# Substitutions in a minibinder against KstR2

The target is the HTH-type transcriptional repressor KstR2 from Bacillaceae.

Target sequence: MEKSQANRKDPEWTKSRILNVAQQLFMEKGYRAVTTREIAAQCEITQPALYYHYSDKQSLYIAMLERFVSHIQKRIHVVGDGTIAERLEGMLEVLSAEHPTSMMMMVHDILVEFKEENRKRIFSLWKETYLDPFIKIFEEMQKEGMLRESIQPEDAARFCLLTLGQTMSQWKEKPKTLAGQYSLLVDLILNGTTKY

Starting binder sequence: PSEEFFFIMFSIFFFIMFMVPNEKQFNKVWDAMKPYFIYVFGEKGGPNMTEEDEKEIIDHLSDKLSKLLSGELSIEEVADELKEFIEKFAQ

The two are predicted to dock like this:
């Protein structure tokens, strides 16, 4: 109660309310079917008031995406206190649990509706959310002398994530539990399989 | 299209994106992916897709992911082949 009352007239509270409504409408109806007029009406504000915070529908959608991916970033961050193997397993479990049958509308909207000028921001969000956390793990391994000299951290990260995609593409159904699904993959990646 | 089809198609595209090194390749993969989503959500595909259509698309996507993982094809070659396939498929 104290927090909600203290923030009701704050511009940031208004932005958060707009993003809540926008996320609900975009996820339910898709980008094209939602209008800024509809969003403003549901927020109980005028269109000029909405426009003051977000200059157009694409800018609003991007702000919603940024908030959406921050949830994933927090989940990945929480995994971070085990052995390197445990952290990789946990991160792969988070990504496959958050993997986006529920996000199909968002991906369609991004690919079909977004202008080329917004692609740089989408690329940055994708990289920061999904790729960079894995790169950091392999950079830690390199600093500790645990990574083979022939392997660059970025290449190891990409291989790990690409192999996750291959594994998931072969599922007929999403497993009911993800625990243990990645132990062999992580073991193979961390120990290598080269024989000379 | 079935829920399994959407899961597999999205999974493959999502993870191909991890091989993208820069904005130029990101845009190329973006352009290769877009017609798949237009087809799957559009009037030509969408409700008119058969199980055989679903299998044909997934087999193609799975093949390209495997070749990307093995290094047989570069990300740019995969993007080209993905785009060519869907253009012919959606005719």
């Amino acid at each position: 109660m104290e927090k909600s009352q203290a923030n009701r007239k704050d511009p940031e509270w208004t932005k958060s309310r707009i993003l809540n409504v926008a996320q609900q409408l975009f996820m339910e109806k898709g980008y094209r079917a939602v209008t800024t007029r509809e969003i403003a009406a549901q927020c109980e504000i005028t269109q000029p008031a909405l426009y003051y915070h977000y200059s157009d529908k694409q800018s609003l959608y991007i702000a919603m995406l940024e908030r959406f991916v921050s949830h994933i970033q927090k989940r990945i961050h929480v995994v971070g206190d085990g052995t390197i193997a445990e952290r990789l397993e946990g991160m792969l479990e988070v990504l496959s649990a958050e993997h986006p049958t529920s996000m199909m509308m968002m991906v369609h909207d991004i690919l079909v509706e977004f202008k080329e000028e917004n692609r740089k921001r989408i690329f940055s969000l994708w990289k920061e959310t999904y790729l960079d956390p894995f790169i950091k793990i392999f950079e830690e391994m390199q600093k500790e002398g645990m990574l083979r000299e022939s392997i660059q951290p970025e290449d190891a990260a990409r291989f790990c994530l690409l192999t996750l995609g291959q594994t998931m593409s072969q599922w007929k159904e999403k497993p009911k539990t993800l625990a243990g699904q990645y132990s062999l993959l992580v073991d193979l990646i961390l120990n290598g399989t080269t024989k000379y | 299209p079935s829920e399994e089809f959407f899961f597999i198609m999205f999974s493959i595209f999502f993870f191909i994106m991890f091989m993208v090194p820069n904005e130029k390749q990101f845009n190329k993969v973006w352009d290769a992916m877009k017609p798949y989503f237009i087809y799957v959500f559009g009037e030509k595909g969408g409700p008119n897709m058969t199980e055989e259509d679903e299998k044909e698309i997934i087999d193609h996507l799975s093949d390209k992911l495997s070749k990307l993982l093995s290094g047989e094809l570069s990300i740019e070659e995969v993007a080209d082949e993905l785009k060519e396939f869907i253009e012919k498929f959606a005719q």

All structures and binding effects described here are computed predictions, not measurements.

## 1. F6Q and S11N

In the binder's first helix, F6 rests on the target's M104, while S11 grazes H99 and M168. With both substitutions, predicted binding is greatly reduced, and the starting design remains the running best. The variant cannot be placed reliably on the target, so the loss of a hydrophobic partner for M104 is only a possible cause.

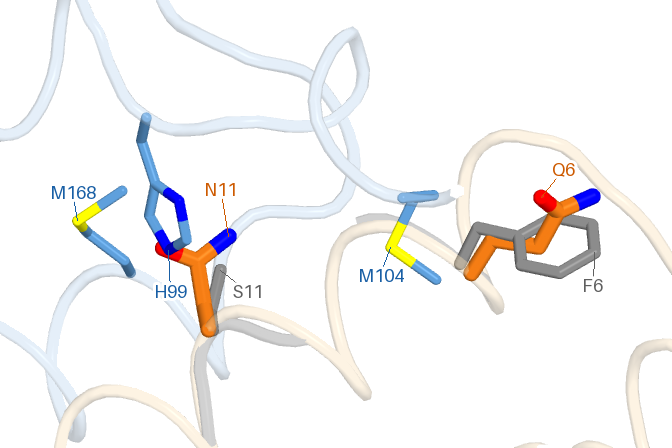
F6Q and S11N laid onto the earlier pose, with old side chains in gray, new ones in orange and target residues H99, M104 and M168 in blue. In every panel, a dashed line is a polar contact in that particular model; some don't hold up in repeat predictions, and the text doesn't count them.

## 2. D31E and F41L

On the binder's second helix, D31 forms a salt bridge with the target's R119, and F41 lies against M104 and H108. This variant is expected to be a much weaker binder and is dropped. No dependable pose emerges. Glutamate keeps the charge but may shift the bridge, and leucine may be too small to replace the ring.

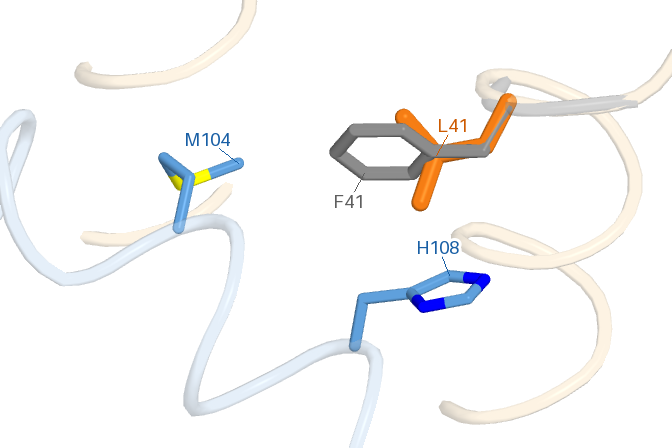
F41L overlaid on the earlier pose, beside target residues M104 and H108.

## 3. E4D, F15P and E23D

Binder E4 touches the target's K172, F15 contacts H99, L164, G165 and M168, and E23 meets K120 and F123. The combination is predicted to be very harmful and is not kept. Its placement is uncertain. Proline is a plausible culprit because it interrupts helical hydrogen bonding, although the two shortened acidic side chains may contribute.

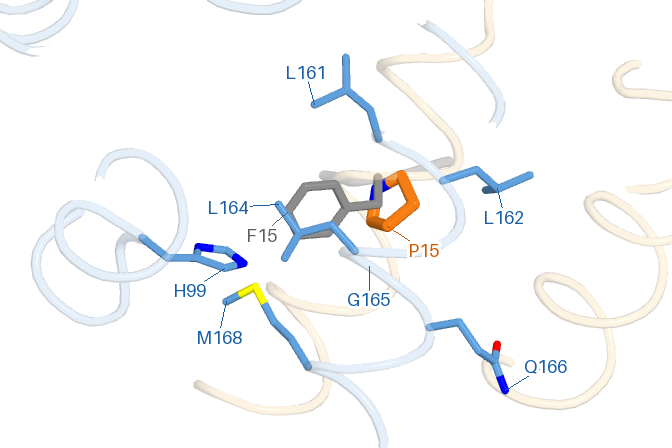
F15P superimposed on the earlier pose, near target residues H99, L164, G165 and M168.

## 4. W30E and L68Y

Binder W30 sits among the target's I110, L111, R119 and I122 and hydrogen-bonds to the L111 backbone. L68, in the binder's third helix, has no consistent target contact. Predicted binding is sharply reduced, so the starting design stays. There is no trustworthy pose to inspect, but putting a charge in place of a large ring probably suits this mostly hydrophobic patch poorly.

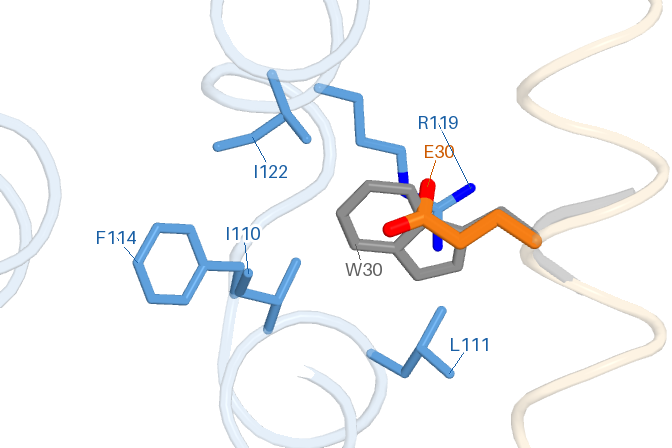
W30E laid onto the earlier pose, among target residues I110, L111, F114, R119 and I122.

## 5. F7I and F15R

In the first helix, F7 contacts the target's M168 and W171, and F15 lies against H99, L164, G165 and M168. The variant is expected to be a much stronger binder and becomes the running best.

I7 now meets the target's S169, while R15 runs along L162 and G165 and hydrogen-bonds to Q166. Binder S11 gains a hydrogen bond to the target's G165 backbone, and binder F10 and F14 reach M168 and L164 respectively, though W30 loses its hydrogen bond. Removing two bulky rings may let the helix settle better, with arginine supplying both a nonpolar stem and a polar tip.

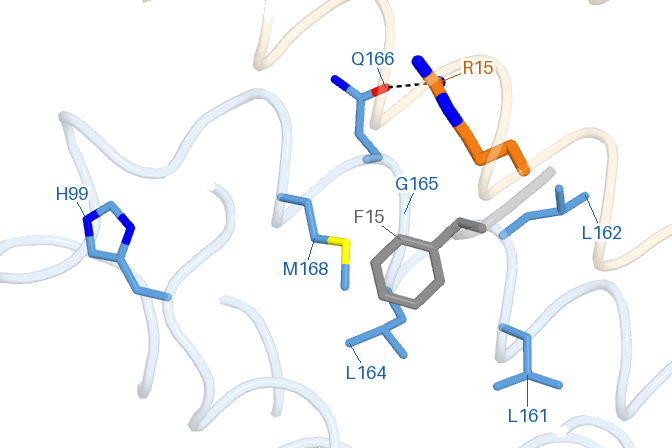
F15R with nearby target residues, including L162, G165 and Q166.

## 6. F10P and F37L

Binder F10 contacts the target's M103, M104, V107 and M168, and F37 covers V107, H108 and L111. Predicted binding is greatly reduced, and the running best stands. L37 keeps its predecessor's partners and adds M104, but P10 retains only M104, and binder S11 loses its hydrogen bond. This suggests that the damage lies mainly in the first helix, through lost ring contacts or backbone distortion.

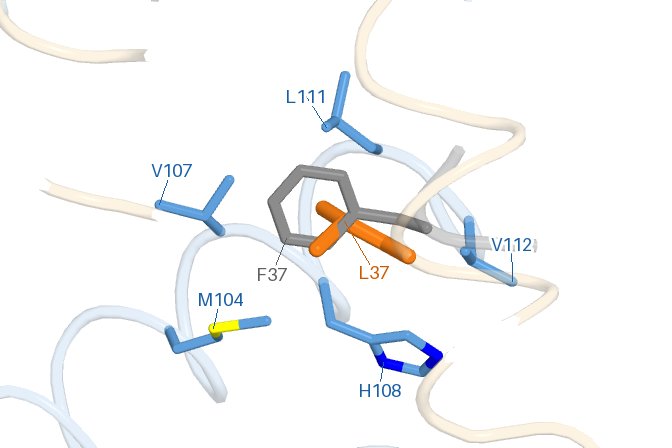
F37L against target residues M104, V107, H108 and L111.

## 7. M17F and W30L

Binder M17 only brushes the target's W126, whereas W30 contacts I110, L111, R119 and I122. The pair is predicted to be harmful and is set aside. F17 makes just glancing contact with the target's W126 and R158, and L30 no longer reaches I110 or I122. Leucine probably fills too little of the space that tryptophan occupies.

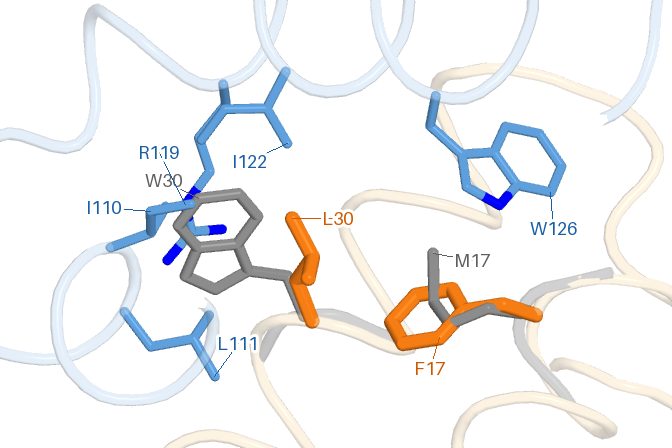
W30L and M17F with target residues I110, L111, R119, I122 and W126.

## 8. F6L and E23W

Binder F6 lies on the target's M104, and E23, early in the second helix, touches K120 and F123. Predicted binding is improved, and both substitutions enter the running best. L6 still meets M104, while W23 adds the target's R119 to its contacts. Binder N27 gains a hydrogen bond to R119 and F26 reaches the target's W126, although S11 loses its bond to G165. The broader contact around the second helix may explain the gain, but neither substitution is tested alone.

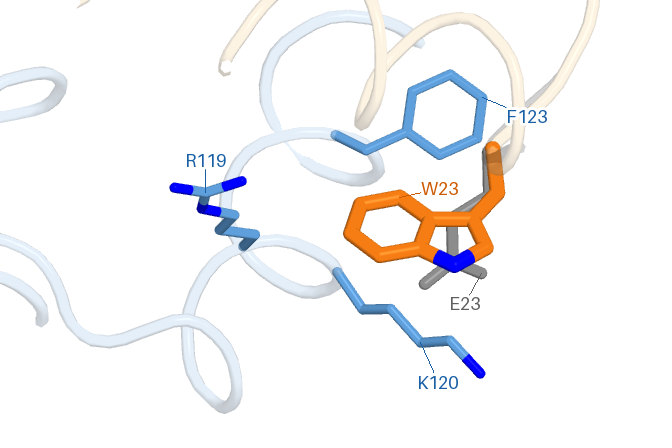
E23W beside target residues R119, K120 and F123.

## 9. R15M, I16L and W23E

Binder R15 lies along the target's L162 and G165 and hydrogen-bonds to Q166. Its neighbor I16 has no lasting target contact, and W23 touches the target's R119, K120 and F123. This variant is expected to be a weaker binder and is not carried forward. M15 keeps the L162 and G165 contacts but loses the hydrogen bond, and binder E23 and N27 do not engage R119. The missing polar interactions may account for the decline.

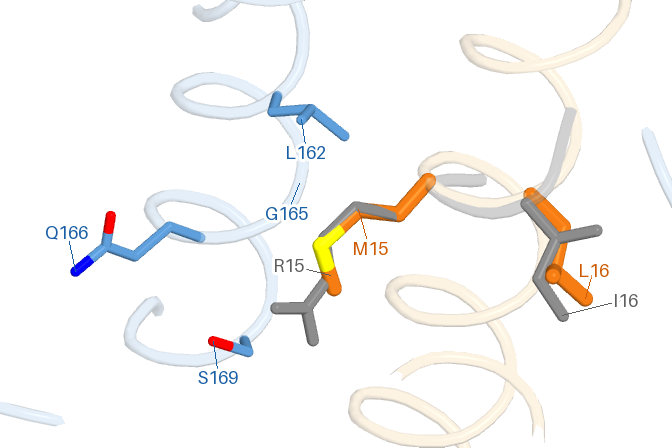
R15M and I16L near target residues L162, G165, Q166 and S169.

## 10. L6Q, F37W and L69Y

These substitutions span three binder helices: L6 touches the target's M104, F37 touches V107, H108 and L111, and L69 touches L162. Together they are predicted to be harmful, leaving the running best as it is. Each new residue keeps the same partners, so the direct contacts do not explain the result. Small shifts may matter, since binder I7, R15 and F41 lose touch with the target's P100, L162 and M104 respectively.

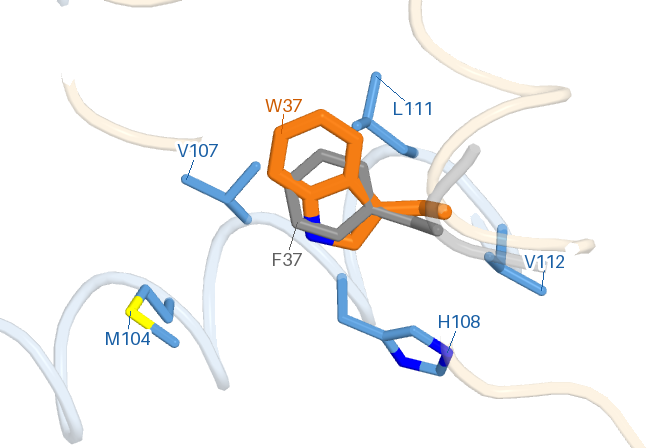
F37W with target residues including V107, H108 and L111.

## 11. F26Y and N27W

In the second helix, F26 nestles against the target's I122, F123 and W126, and N27 hydrogen-bonds to R119. Predicted binding is strongly reduced, and neither substitution is kept. The binder's position is unresolved. An added hydroxyl may be unwelcome in the hydrophobic patch, or tryptophan may crowd the site of a small polar residue.

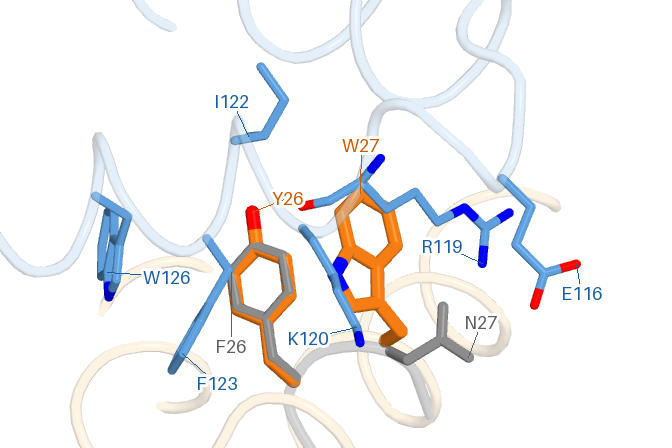
F26Y and N27W overlaid on the earlier pose, near target residues R119, I122, F123 and W126.

## 12. F18V, P21E and W23E

Binder F18 contacts the target's W126, Y130, L161 and L164, and its backbone hydrogen-bonds to R158. P21, in the following binder loop, grazes R158, and W23 meets the target's R119, K120 and F123. The variant is expected to be a stronger binder and takes over as the running best.

V18 preserves the backbone bond and touches the target's W126, R158, L161 and L162. E21 only skims R158, with no salt bridge evident, and E23 gives up R119. Binder F14 gains the target's L161 and G165, and S11 recovers its bond to G165. The smaller valine may let the first helix sit closer. Tryptophan at binder position 23 is apparently dispensable in this setting.

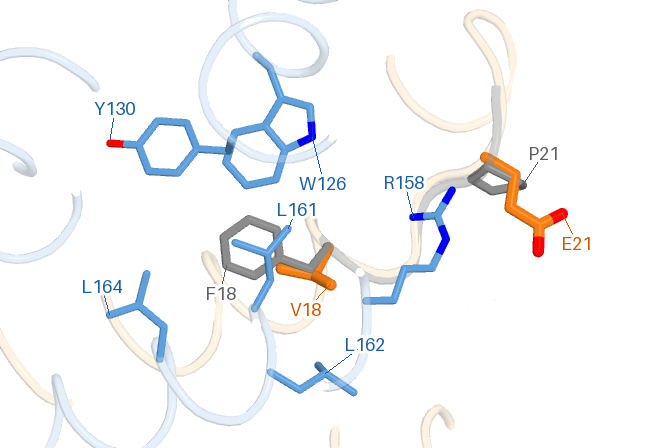
F18V and P21E with target residues including W126, R158, L161 and L162.

## 13. F14W and F37K

Binder F14 is surrounded by the target's W126, Y130, L161, L164, G165 and M168, while F37 covers M104, V107, H108 and L111. Predicted binding is reduced, so both phenylalanines stay. W14 hydrogen-bonds to the target's L161 backbone but loses W126, and K37 loses M104 and V107. The new bond probably fails to make up for the lost hydrophobic contact.

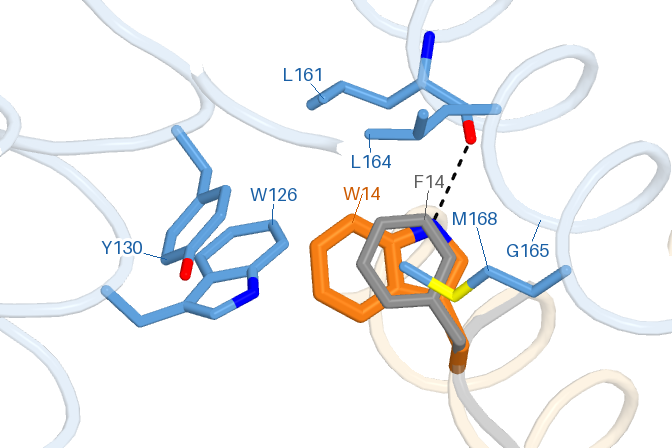
F14W among target residues W126, Y130, L161, L164, G165 and M168.

## 14. S11H and W30L

Binder S11 hydrogen-bonds to the target's G165 backbone and touches M168 and S169. W30 contacts the target's I110, L111, F114, R119 and I122. These substitutions are predicted to be harmful and are discarded. H11 touches the target's P100 and G165 without the hydrogen bond, and L30 again reaches only L111 and R119. An underfilled site at position 30 would fit variant 7 as well, and histidine may be too bulky for serine's place.

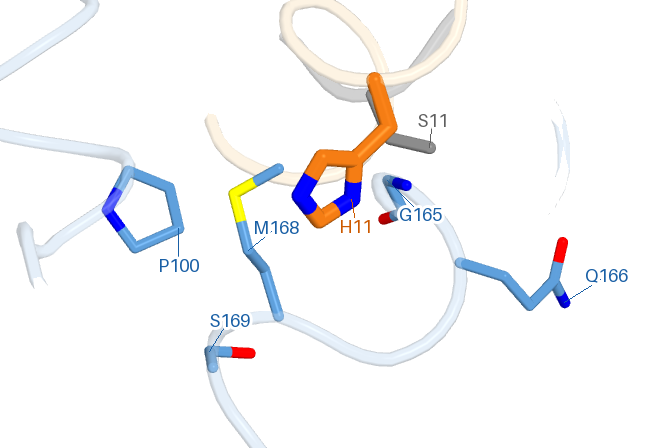
S11H near target residues P100, G165, M168 and S169.

## 15. F10L and S11E

Binder F10 spans the target's M103, M104, V107 and M168, while S11 bonds to the G165 backbone beside M168 and S169. A much weaker binder is expected, and the running best is retained. L10 holds no stable contact, E11 only brushes the target's M104 and Q166, and binder L6 loses M104. A smaller hydrophobic residue next to a longer, charged one probably unseats this stretch of helix.

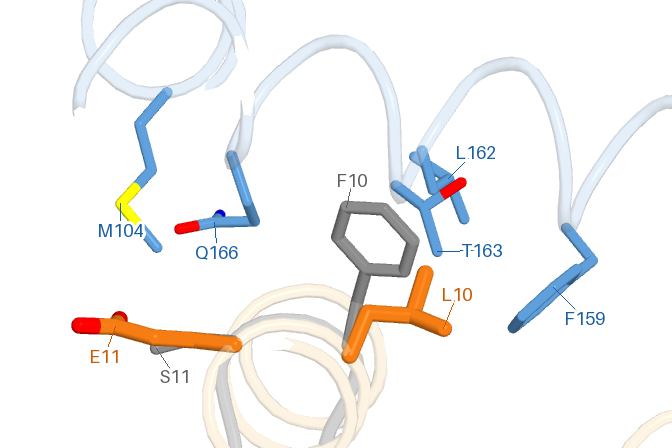
F10L and S11E, with the old binder laid onto the new pose, near target residues including M104 and Q166.

## 16. R15Y, M17L and E23V

Binder R15 contacts the target's L162, G165 and Q166, hydrogen-bonding to the last. M17 rests on the target's W126, and E23 on K120 and F123. Predicted binding is greatly reduced, and the variant is dropped. Y15 bonds to the Q166 backbone, L17 keeps W126, and V23 loses F123. Binder S11 also loses its bond to G165, suggesting that a rigid ring at position 15 displaces the helix, though the three effects cannot be separated.

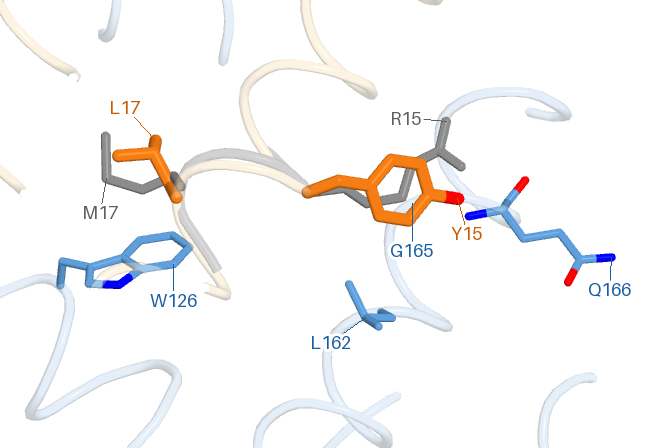
R15Y and M17L with target residues W126, L162, G165 and Q166.

## The overall best design

Variant 12 is the best overall. It carries F6L, F7I, F15R, F18V and P21E and is expected to be a much stronger binder than the starting design, with a confidently predicted interface.

Final sequence: PSEEFLIIMFSIFFRIMVMVENEKQFNKVWDAMKPYFIYVFGEKGGPNMTEEDEKEIIDHLSDKLSKLLSGELSIEEVADELKEFIEKFAQ

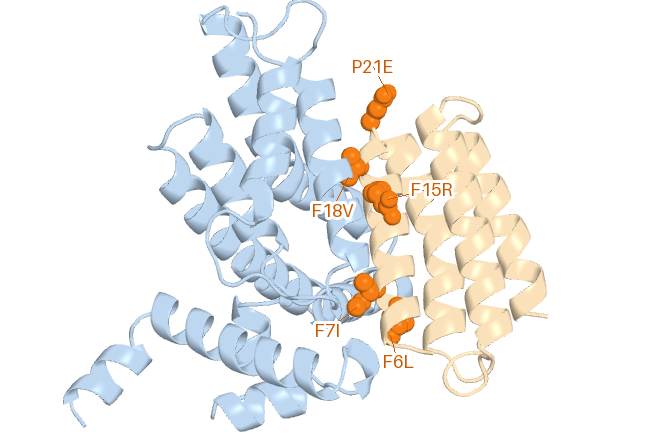
The whole final complex, with the target in pale blue, the binder in pale orange and side chains that differ from the start as orange spheres.

## What KstR2 wants from a binder

The predictions favor two largely hydrophobic helical faces with a few well-placed polar groups. Because substitutions come in combinations, the preferences at single positions are inferences.

On the binder's first helix, phenylalanines are favored at 10 and 14, facing the target's M104, Y130 and M168 region. Small serine suits position 11, where it bonds to the target's G165 backbone, and arginine at 15 reaches Q166. Aliphatic residues replace rings at binder positions 6, 7 and 18 in the best design, so more bulk is not always preferred. The backbone at 18 and 20 hydrogen-bonds to the target's R158.

On the second helix, the predictions favor keeping F26 against the target's I122 and F123, W30 between L111 and I122, and F37 and F41 over M104 and H108. Binder D31 pairs with the target's R119, while position 23 accommodates glutamate or tryptophan.

The predictions argue against proline within the first helix, smaller side chains at 10 or 30, larger ones at 11, an aromatic ring at 15, and charges at the hydrophobic positions 30 and 37.